Mutating a nanobody against a bacterial DUF4258 domain-containing protein

The target is a bacterial DUF4258 domain-containing protein.

Target sequence: MKVLQQMRQAIRQQKYRISSHANDEMADDFLEAADIENIIFTGKIMRKFTHDPRGARYEVLGDTMDSRRAYAVCRLLASGTFLIITAYVEEKR

Starting nanobody, numbered sequentially along the chain: QVQLQESGGGLVQAGGSLRLSCAASGISISDNILAWYRQTPGKQRERIAIINPVGSKAYVDSVKGRFTISRDDAKNTMYLQMNSLIPEDTAVYYCNLLRISDDGNEEFWGRGTQVTVSS

The two are predicted to dock like this:
């Protein structure tokens, strides 16, 4: 199963967590948990960072529930938890 | 083949209510993103409401508090309850389904239903 499919499955099953850091960043951009869900459902993996011993990190770019373009930086943990590390709206120009 | 069929449009006086339905065939709605769009002549089609597979919803400010999107996965049907209608709500309303798949997403549209709000 592709990594993006695993992320989407975790969202469908509501087996995901948003970190404290991600919540702080999300508040600055008026992003809610539903926006994260939509970014993952609609998005594509833009970058993969393979140097973390906890597993690869992924940068997903997709659409929020209110049609903004936004990134979610996330990881599938060994425990099976899908973790949102940070999220923010794409450059606002 | 996939088909989306809107119903429930028509003529209504300002302050009134309408309920739009979108029945899907050839695809299950349960795993997919659903939305209502509307379009007036000469303007771009606008997404006014969205509901995702886990039931999270969002609305544009112009309809928030007046319109409610919902889904009945058992009936394979999406709804838009429109209350406190104003003439500015006059438009063709379109059902939209975004199919989430392994190799990309595919979008399906209904034919649209006219809503006309008279003052």
């Amino acid at each position: 199963m592709k990594v993006l499919q695993q992320m989407r499955q975790a969202i469908r099953q509501q087996k995901y967590r948003i970190s404290s850091h991600a919540n702080d960043e999300m508040a600055d951009d008026f992003l809610e948990a539903a926006d994260i869900e939509n970014i993952i459902f609609t998005g594509k993996i833009m970058r993969k960072f393979t140097h973390d011993p906890r597993g690869a990190r992924y940068e997903v770019l997709g659409d929020t529930m209110d049609s903004r373009r936004a990134y979610a930086v996330c990881r599938l943990l060994a425990s099976g938890t899908f973790l949102i590390i940070t999220a923010y709206v794409e450059e606002k120009r | 083949q996939v088909q989306l069929q809107e119903s429930g449009g028509g003529l209504v006086q300002a302050g009134g209510s309408l309920r739009l339905s979108c029945a899907a065939s050839g695809i299950s709605i349960s795993d997919n993103i659903l939305a209502w769009y509307r379009q007036t002549p000469g303007k771009q089609r606008e997404r006014i409401a969205i509901i995702n597979p886990v039931g999270s919803k969002a609305y544009v400010d112009s309809v928030k508090g007046r319109f409610t999107i919902s889904r009945d996965d058992a009936k394979n049907t999406m709804y838009l309850q429109m209350n406190s209608l104003i003439p500015e709500d006059t438009a063709v309303y379109y059902c939209n389904l975004l199919r989430i798949s392994d190799d990309g997403n595919e979008e399906f549209w209904g034919r649209g239903t006219q809503v006309t709000v008279s003052s």

Every structure and every effect on binding described here was computed rather than measured.

The first candidate changed I to D at position 100 and D to S at position 102, both in CDR3. The predicted effect was strongly negative. I100 had rested against target R8 and F41, and D102 against target Q5, but the variant could not be placed reliably. Putting a charge beside an aromatic ring may have been costly, though either mutation could have contributed.

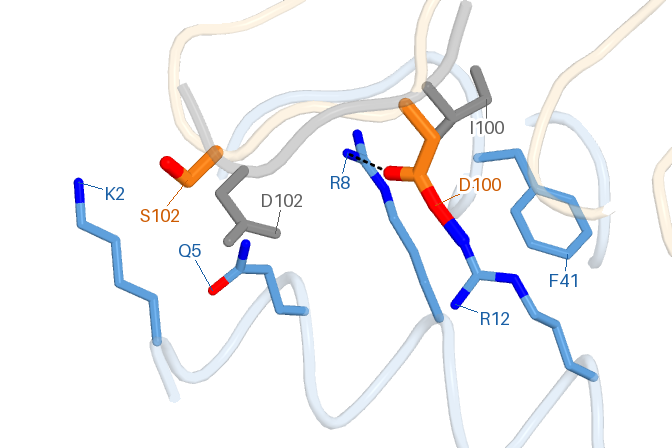
I to D at position 100 and D to S at position 102 near target Q5, R8 and F41, with old side chains gray, new ones orange and target residues blue. Throughout, dashed lines are the polar contacts of just the one model drawn; the description keeps to bonds found in a majority of the models.

Again from the starting design, N to D at position 52 in CDR2 and S to N at position 101 in CDR3 had a large negative predicted effect. N52 had hydrogen-bonded to target E37 and touched F41, while the backbone of S101 bonded to target R8. No trustworthy complex emerged. Aspartate cannot normally donate a hydrogen bond and may have repelled E37.

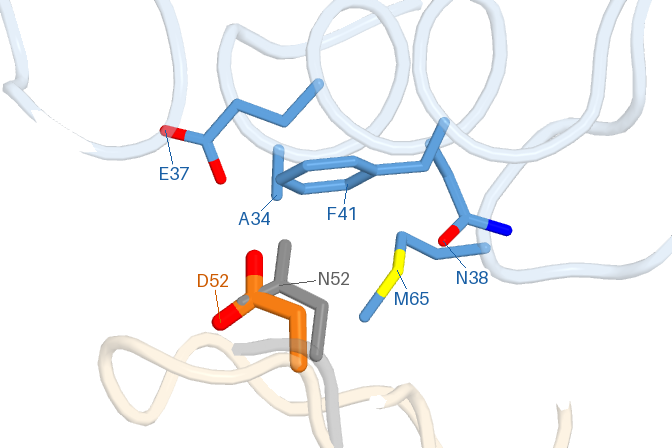
N to D at position 52, laid onto the earlier design's pose, near target E37, N38 and F41.

For S to N at position 56 in CDR2, with D to S at position 103 in CDR3, the predicted effect was sharply negative. N56 kept the serine's contact with target A34 and its hydrogen bond to E37. S103 gave up a salt bridge to target K2, the visible loss but not necessarily the cause.

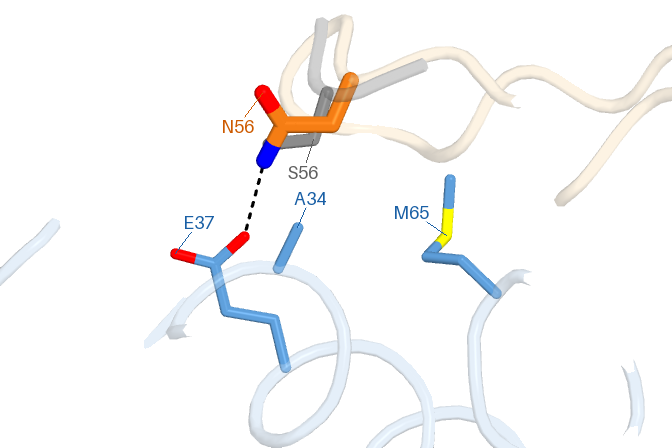
S to N at position 56 beside target A34, E37 and M65.

The next candidate carried S to V at position 101 and N to L at position 105, both in CDR3, and its predicted effect was negative. V101 retained the backbone bond to target R8. L105 settled against target T42, where asparagine had only skimmed R8, F41 and T42. These contacts did not explain the decline, and the starting design remained the running best.

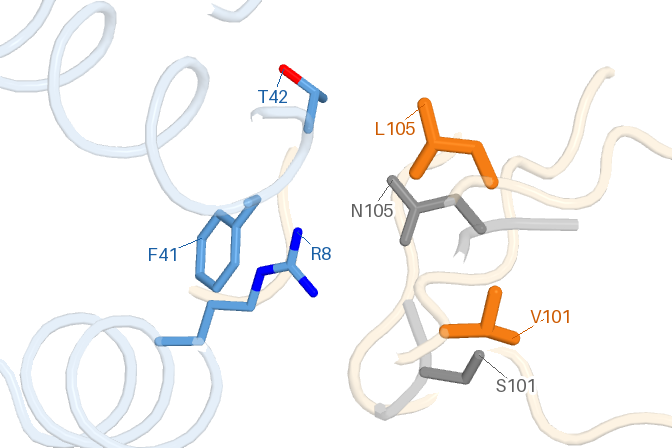
S to V at position 101 and N to L at position 105 near target R8, F41 and T42.

In CDR2, V to T at position 54 and S to K at position 56 gave a positive predicted effect. V54 had leaned on target R12, whereas T54 lay against I11 and E37 and hydrogen-bonded to E37. K56 kept the contact with target A34, lay along E37 and replaced the serine's hydrogen bond with a salt bridge. A hydroxyl and a positive charge both suit a glutamate, so either may have helped. Both were carried into the new running best.

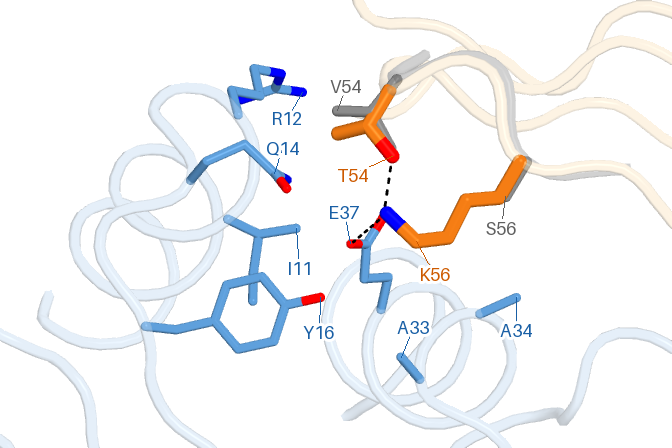
V to T at position 54 and S to K at position 56 near target I11, R12, A34 and E37.

Changing I to T at position 33 in CDR1 and P to S at position 53 in CDR2 was strongly negative in the prediction. I33 had grazed target N38, F41 and T42, and P53 had sat against F41. The variant's placement was uncertain. Two polar substitutions may have weakened the nonpolar cover over F41, and removing proline may have loosened the loop.

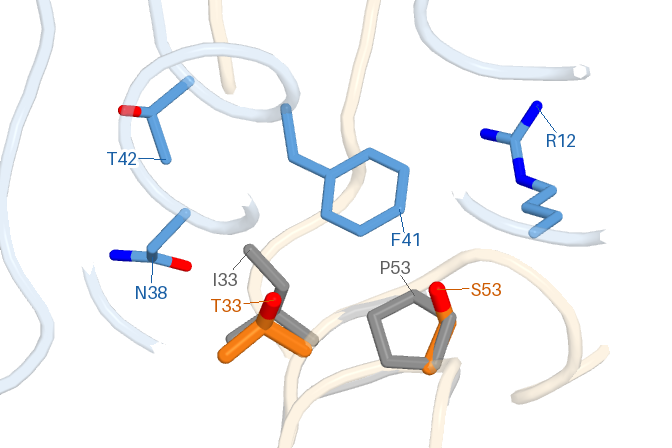
I to T at position 33 and P to S at position 53 near target N38, F41 and T42.

A large negative predicted effect followed I to L at position 33 and K to N at position 56. L33 stayed at the fringe of target N38 and T42, and binder T54 picked up a contact with F41. N56 still reached target A34 but offered E37 a neutral hydrogen bond in place of the salt bridge. This was consistent with a preference for lysine, although position 33 changed too.

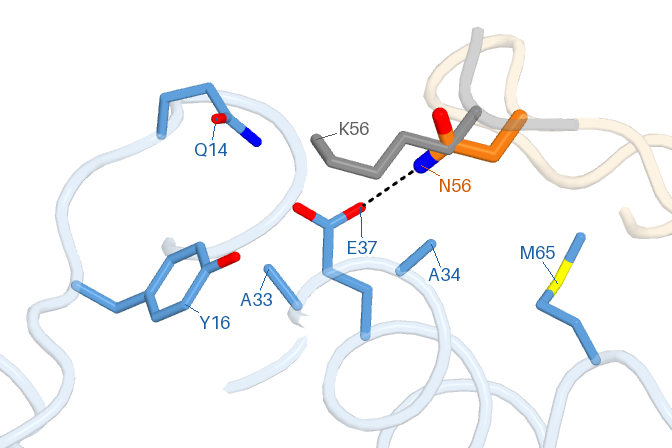
K to N at position 56 beside target A33, A34 and E37.

Another candidate paired P to A at position 53 with T to S at position 54. Its predicted effect was markedly negative. A53 still met target F41, and S54 still hydrogen-bonded to E37, but the threonine's close fit against I11 and E37 vanished. The missing methyl group, the loss of proline's rigidity, or both may have mattered.

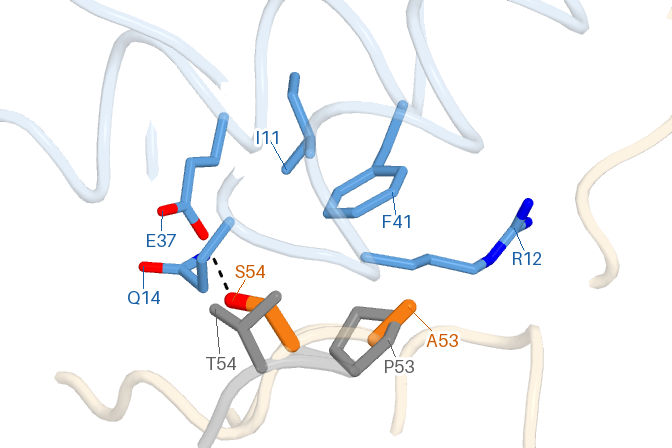
P to A at position 53 and T to S at position 54 near target I11, E37 and F41.

With I to R at position 50 in CDR2 and N to D at position 105, the predicted effect was heavily negative. I50 had lain against target M65, and N105 had brushed F41 and T42. The modelling found no dependable arrangement. Both mutations brought charge toward nonpolar side chains, plausibly a poor match.

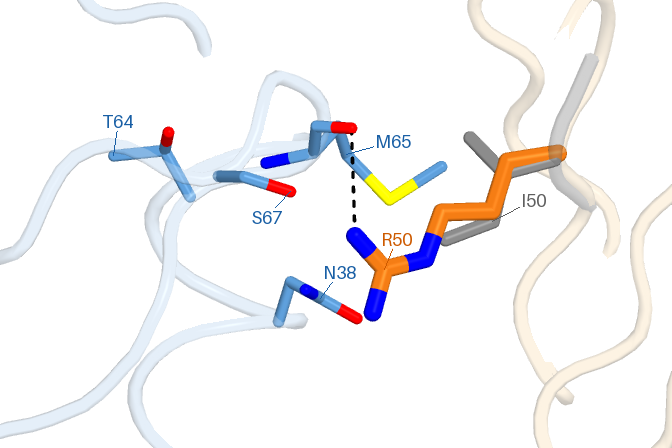
I to R at position 50 near target N38, M65 and S67.

The combination of I to V at position 50 and D to S at position 102 had a negative predicted effect. V50 only just reached target M65. D102 had both touched and hydrogen-bonded to target Q5 in the running best, while S102 made glancing contact with Q5 and R8. Each shorter side chain seemed to fall short of its partner.

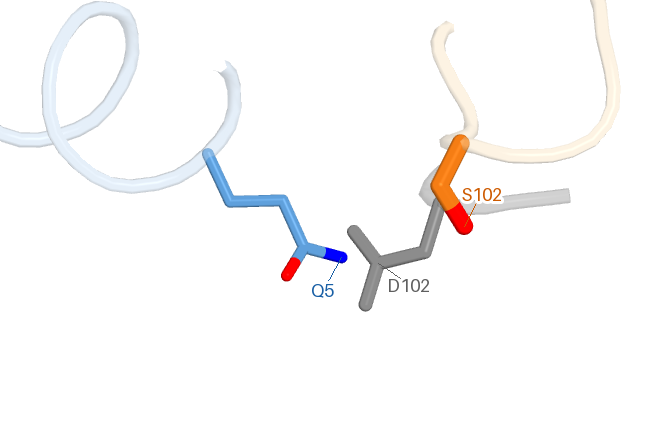
D to S at position 102 beside target Q5.

For N to L at position 52 and K to T at position 57, both in CDR2, the predicted effect was positive. L52 traded a hydrogen bond to target E37 for close contact with A34, N38 and M65. Position 57 stayed on the margin of M65, and framework residue R47 lost its hydrogen bond to target S67. Leucine filling a partly nonpolar space was a plausible explanation, though it was not tested alone. This candidate became the running best.

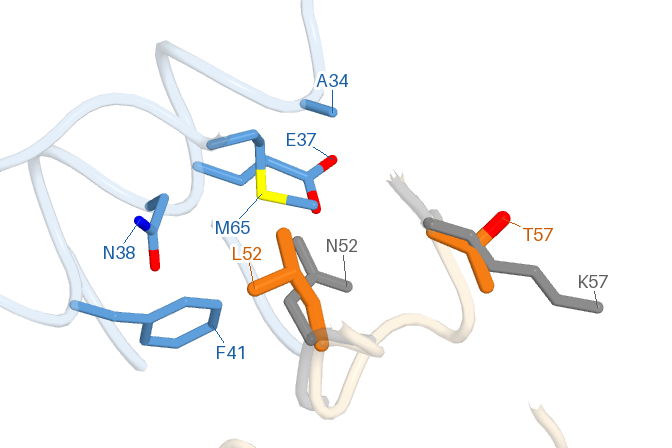
N to L at position 52 and K to T at position 57 near target A34, E37, N38 and M65.

In CDR3, L to K at position 98 and N to S at position 105 produced a strongly negative predicted effect. Position 98 hardly reached target T42 with either side chain, and S105 lost the asparagine's faint contacts with F41 and T42. Such small interface changes left the size of the drop unexplained.

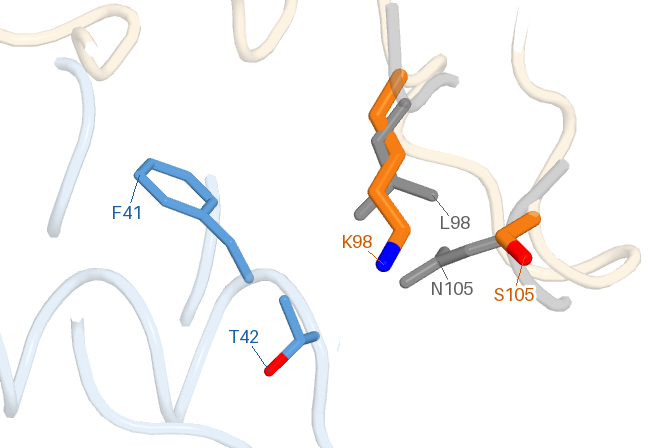
L to K at position 98 and N to S at position 105 near target F41 and T42.

The predicted effect of I to H at position 33 and T to M at position 54 was also strongly negative. In the running best, I33 now pressed on target F41, and T54 fitted against I11, E37 and F41 while hydrogen-bonding to E37. The variant had no convincing placement. Methionine lacks the hydroxyl for that bond, and histidine is more polar than isoleucine, so either could have disturbed the site.

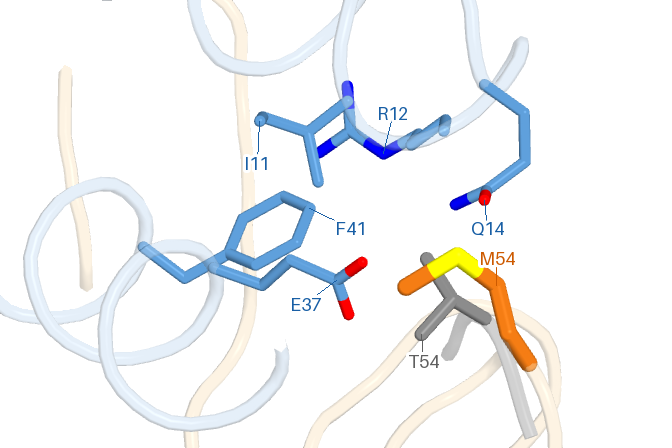
T to M at position 54 among target I11, E37 and F41.

Next came L to F at position 52 and S to Y at position 101, with a large negative predicted effect. L52 had nestled among target A34, N38 and M65, and S101 had been in only light contact with target R8. The complex could not be modelled with confidence. One or both aromatic rings may have been too bulky.

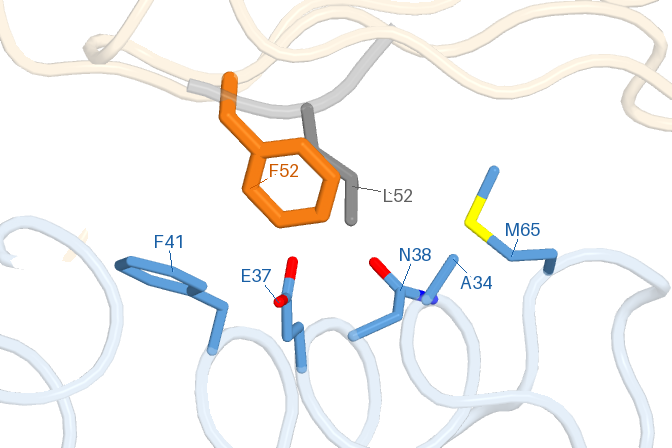
L to F at position 52 among target A34, N38 and M65.

Replacing L with A at position 52 and D with N at position 102 was sharply negative in the prediction. A52 made no lasting target contact, and binder T54 lost its hold on E37. New interactions appeared from binder N102 to target Q5, R47 to S67, D103 to K2, and N105 to the backbone of T42. These polar gains apparently could not offset the losses in CDR2.

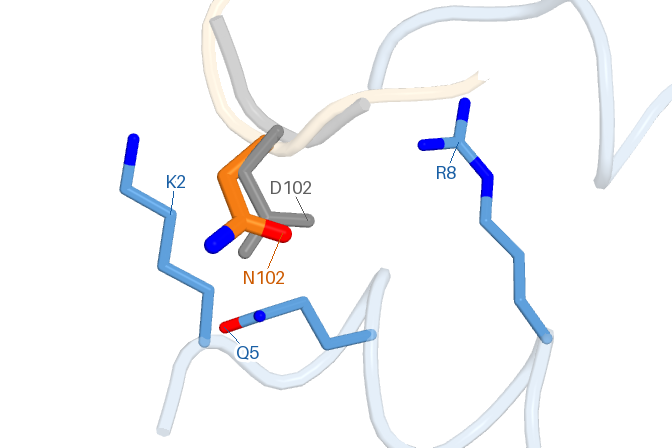
D to N at position 102 near target K2, Q5 and R8.

One candidate made the same mutation twice, I to L at position 33 and I to L at position 50. The predicted effect was strongly negative. L33 preserved the contact with target F41, and L50 sat more closely against M65 than isoleucine did in the running best. The contacts offered no explanation, though isoleucine's branching near the backbone may have helped shape the binder.

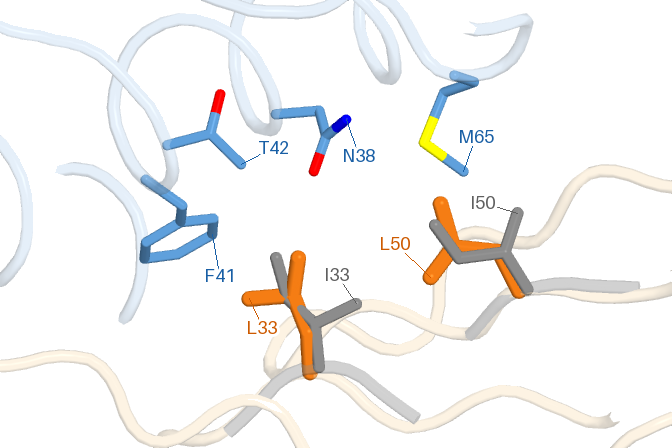
I to L at positions 33 and 50 near target F41 and M65.

Together, I to R at position 33 and I to V at position 100 had a large negative predicted effect. R33 lost the contact with target F41 and merely brushed N38 and T42, while V100 still met R8 and F41. Binder R47 regained its bond to target S67, and D103 its salt bridge to K2. Reduced nonpolar cover over F41 may have outweighed both gains.

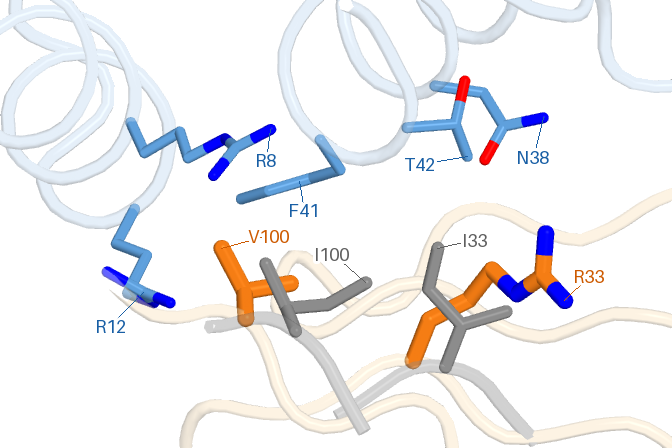
I to R at position 33 and I to V at position 100 near target R8, N38, F41 and T42.

Changing D to G at position 31 in CDR1 and D to A at position 103 gave a positive predicted effect. G31 kept the backbone hydrogen bond to target R12 but surrendered the aspartate's side-chain contact and salt bridge with it. Position 103 had no persistent partner before or after. The contacts did not account for the gain, which might have reflected greater backbone freedom or less negative charge. Both mutations joined the running best.

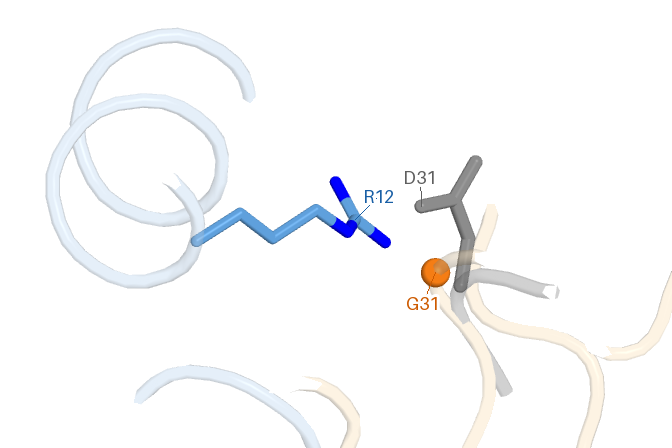
D to G at position 31 beside target R12.

With G to S at position 31 and L to G at position 52, the predicted effect was negative. S31 maintained the backbone bond to target R12, but G52 left A34 and N38 and scarcely reached M65. Binder I33 also lost its contact with target F41, while R47 recovered its bond to S67. Removing leucine probably left a gap, although the milder decline than with the alanine candidate showed that size at position 52 was not the whole story.

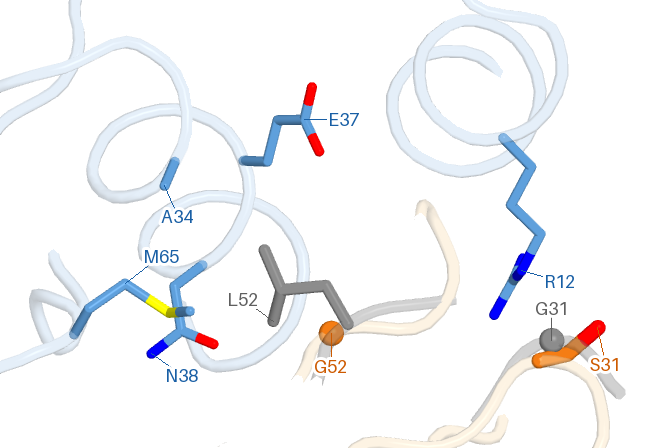
G to S at position 31 and L to G at position 52 near target R12, A34, N38 and M65.

The best design overall carried G31, L52, T54, K56, T57 and A103. Its predicted effect relative to the start was strongly positive, and its interface was modelled with confidence.

Final sequence: QVQLQESGGGLVQAGGSLRLSCAASGISISGNILAWYRQTPGKQRERIAIILPTGKTAYVDSVKGRFTISRDDAKNTMYLQMNSLIPEDTAVYYCNLLRISDAGNEEFWGRGTQVTVSS

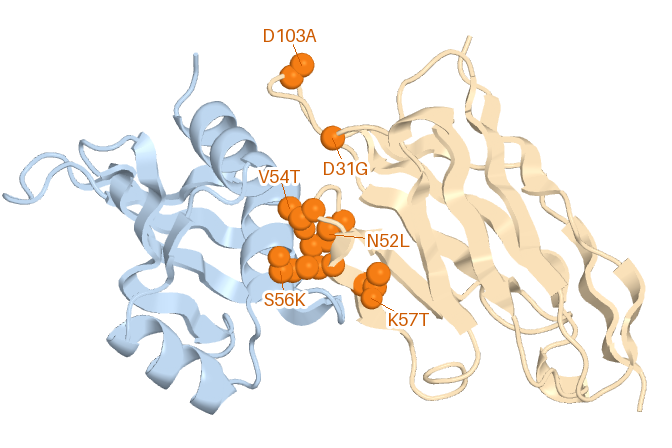
The final complex, with the target pale blue, the binder pale orange and side chains that differ from the start shown as orange spheres.

Because mutations came in pairs, the preferences at single positions remained inferences. The predictions favored an interface centered on CDR2. Binder L52 supplied a medium-sized nonpolar side chain against target A34, N38 and M65, with I50 and A58 also covering M65. Target E37 was best served by T54, which combined a hydroxyl with contact to I11, and by positively charged K56, which in the final model also reached Q14, A33 and A34. Around target F41, the predictions favored keeping nonpolar I33, P53 and I100.

At the edges, the favored design bonded to target R12 through the backbone of G31, to the M65 backbone through R47 and to the F41 backbone through N105, while D102 rested on Q5. Salt bridges to target R12 and K2 proved dispensable in the models. The predictions disfavored candidates that put acid beside E37, added charge near F41 or M65, made position 52 tiny or aromatic, or replaced the isoleucines at positions 33, 50 and 100, even with close relatives.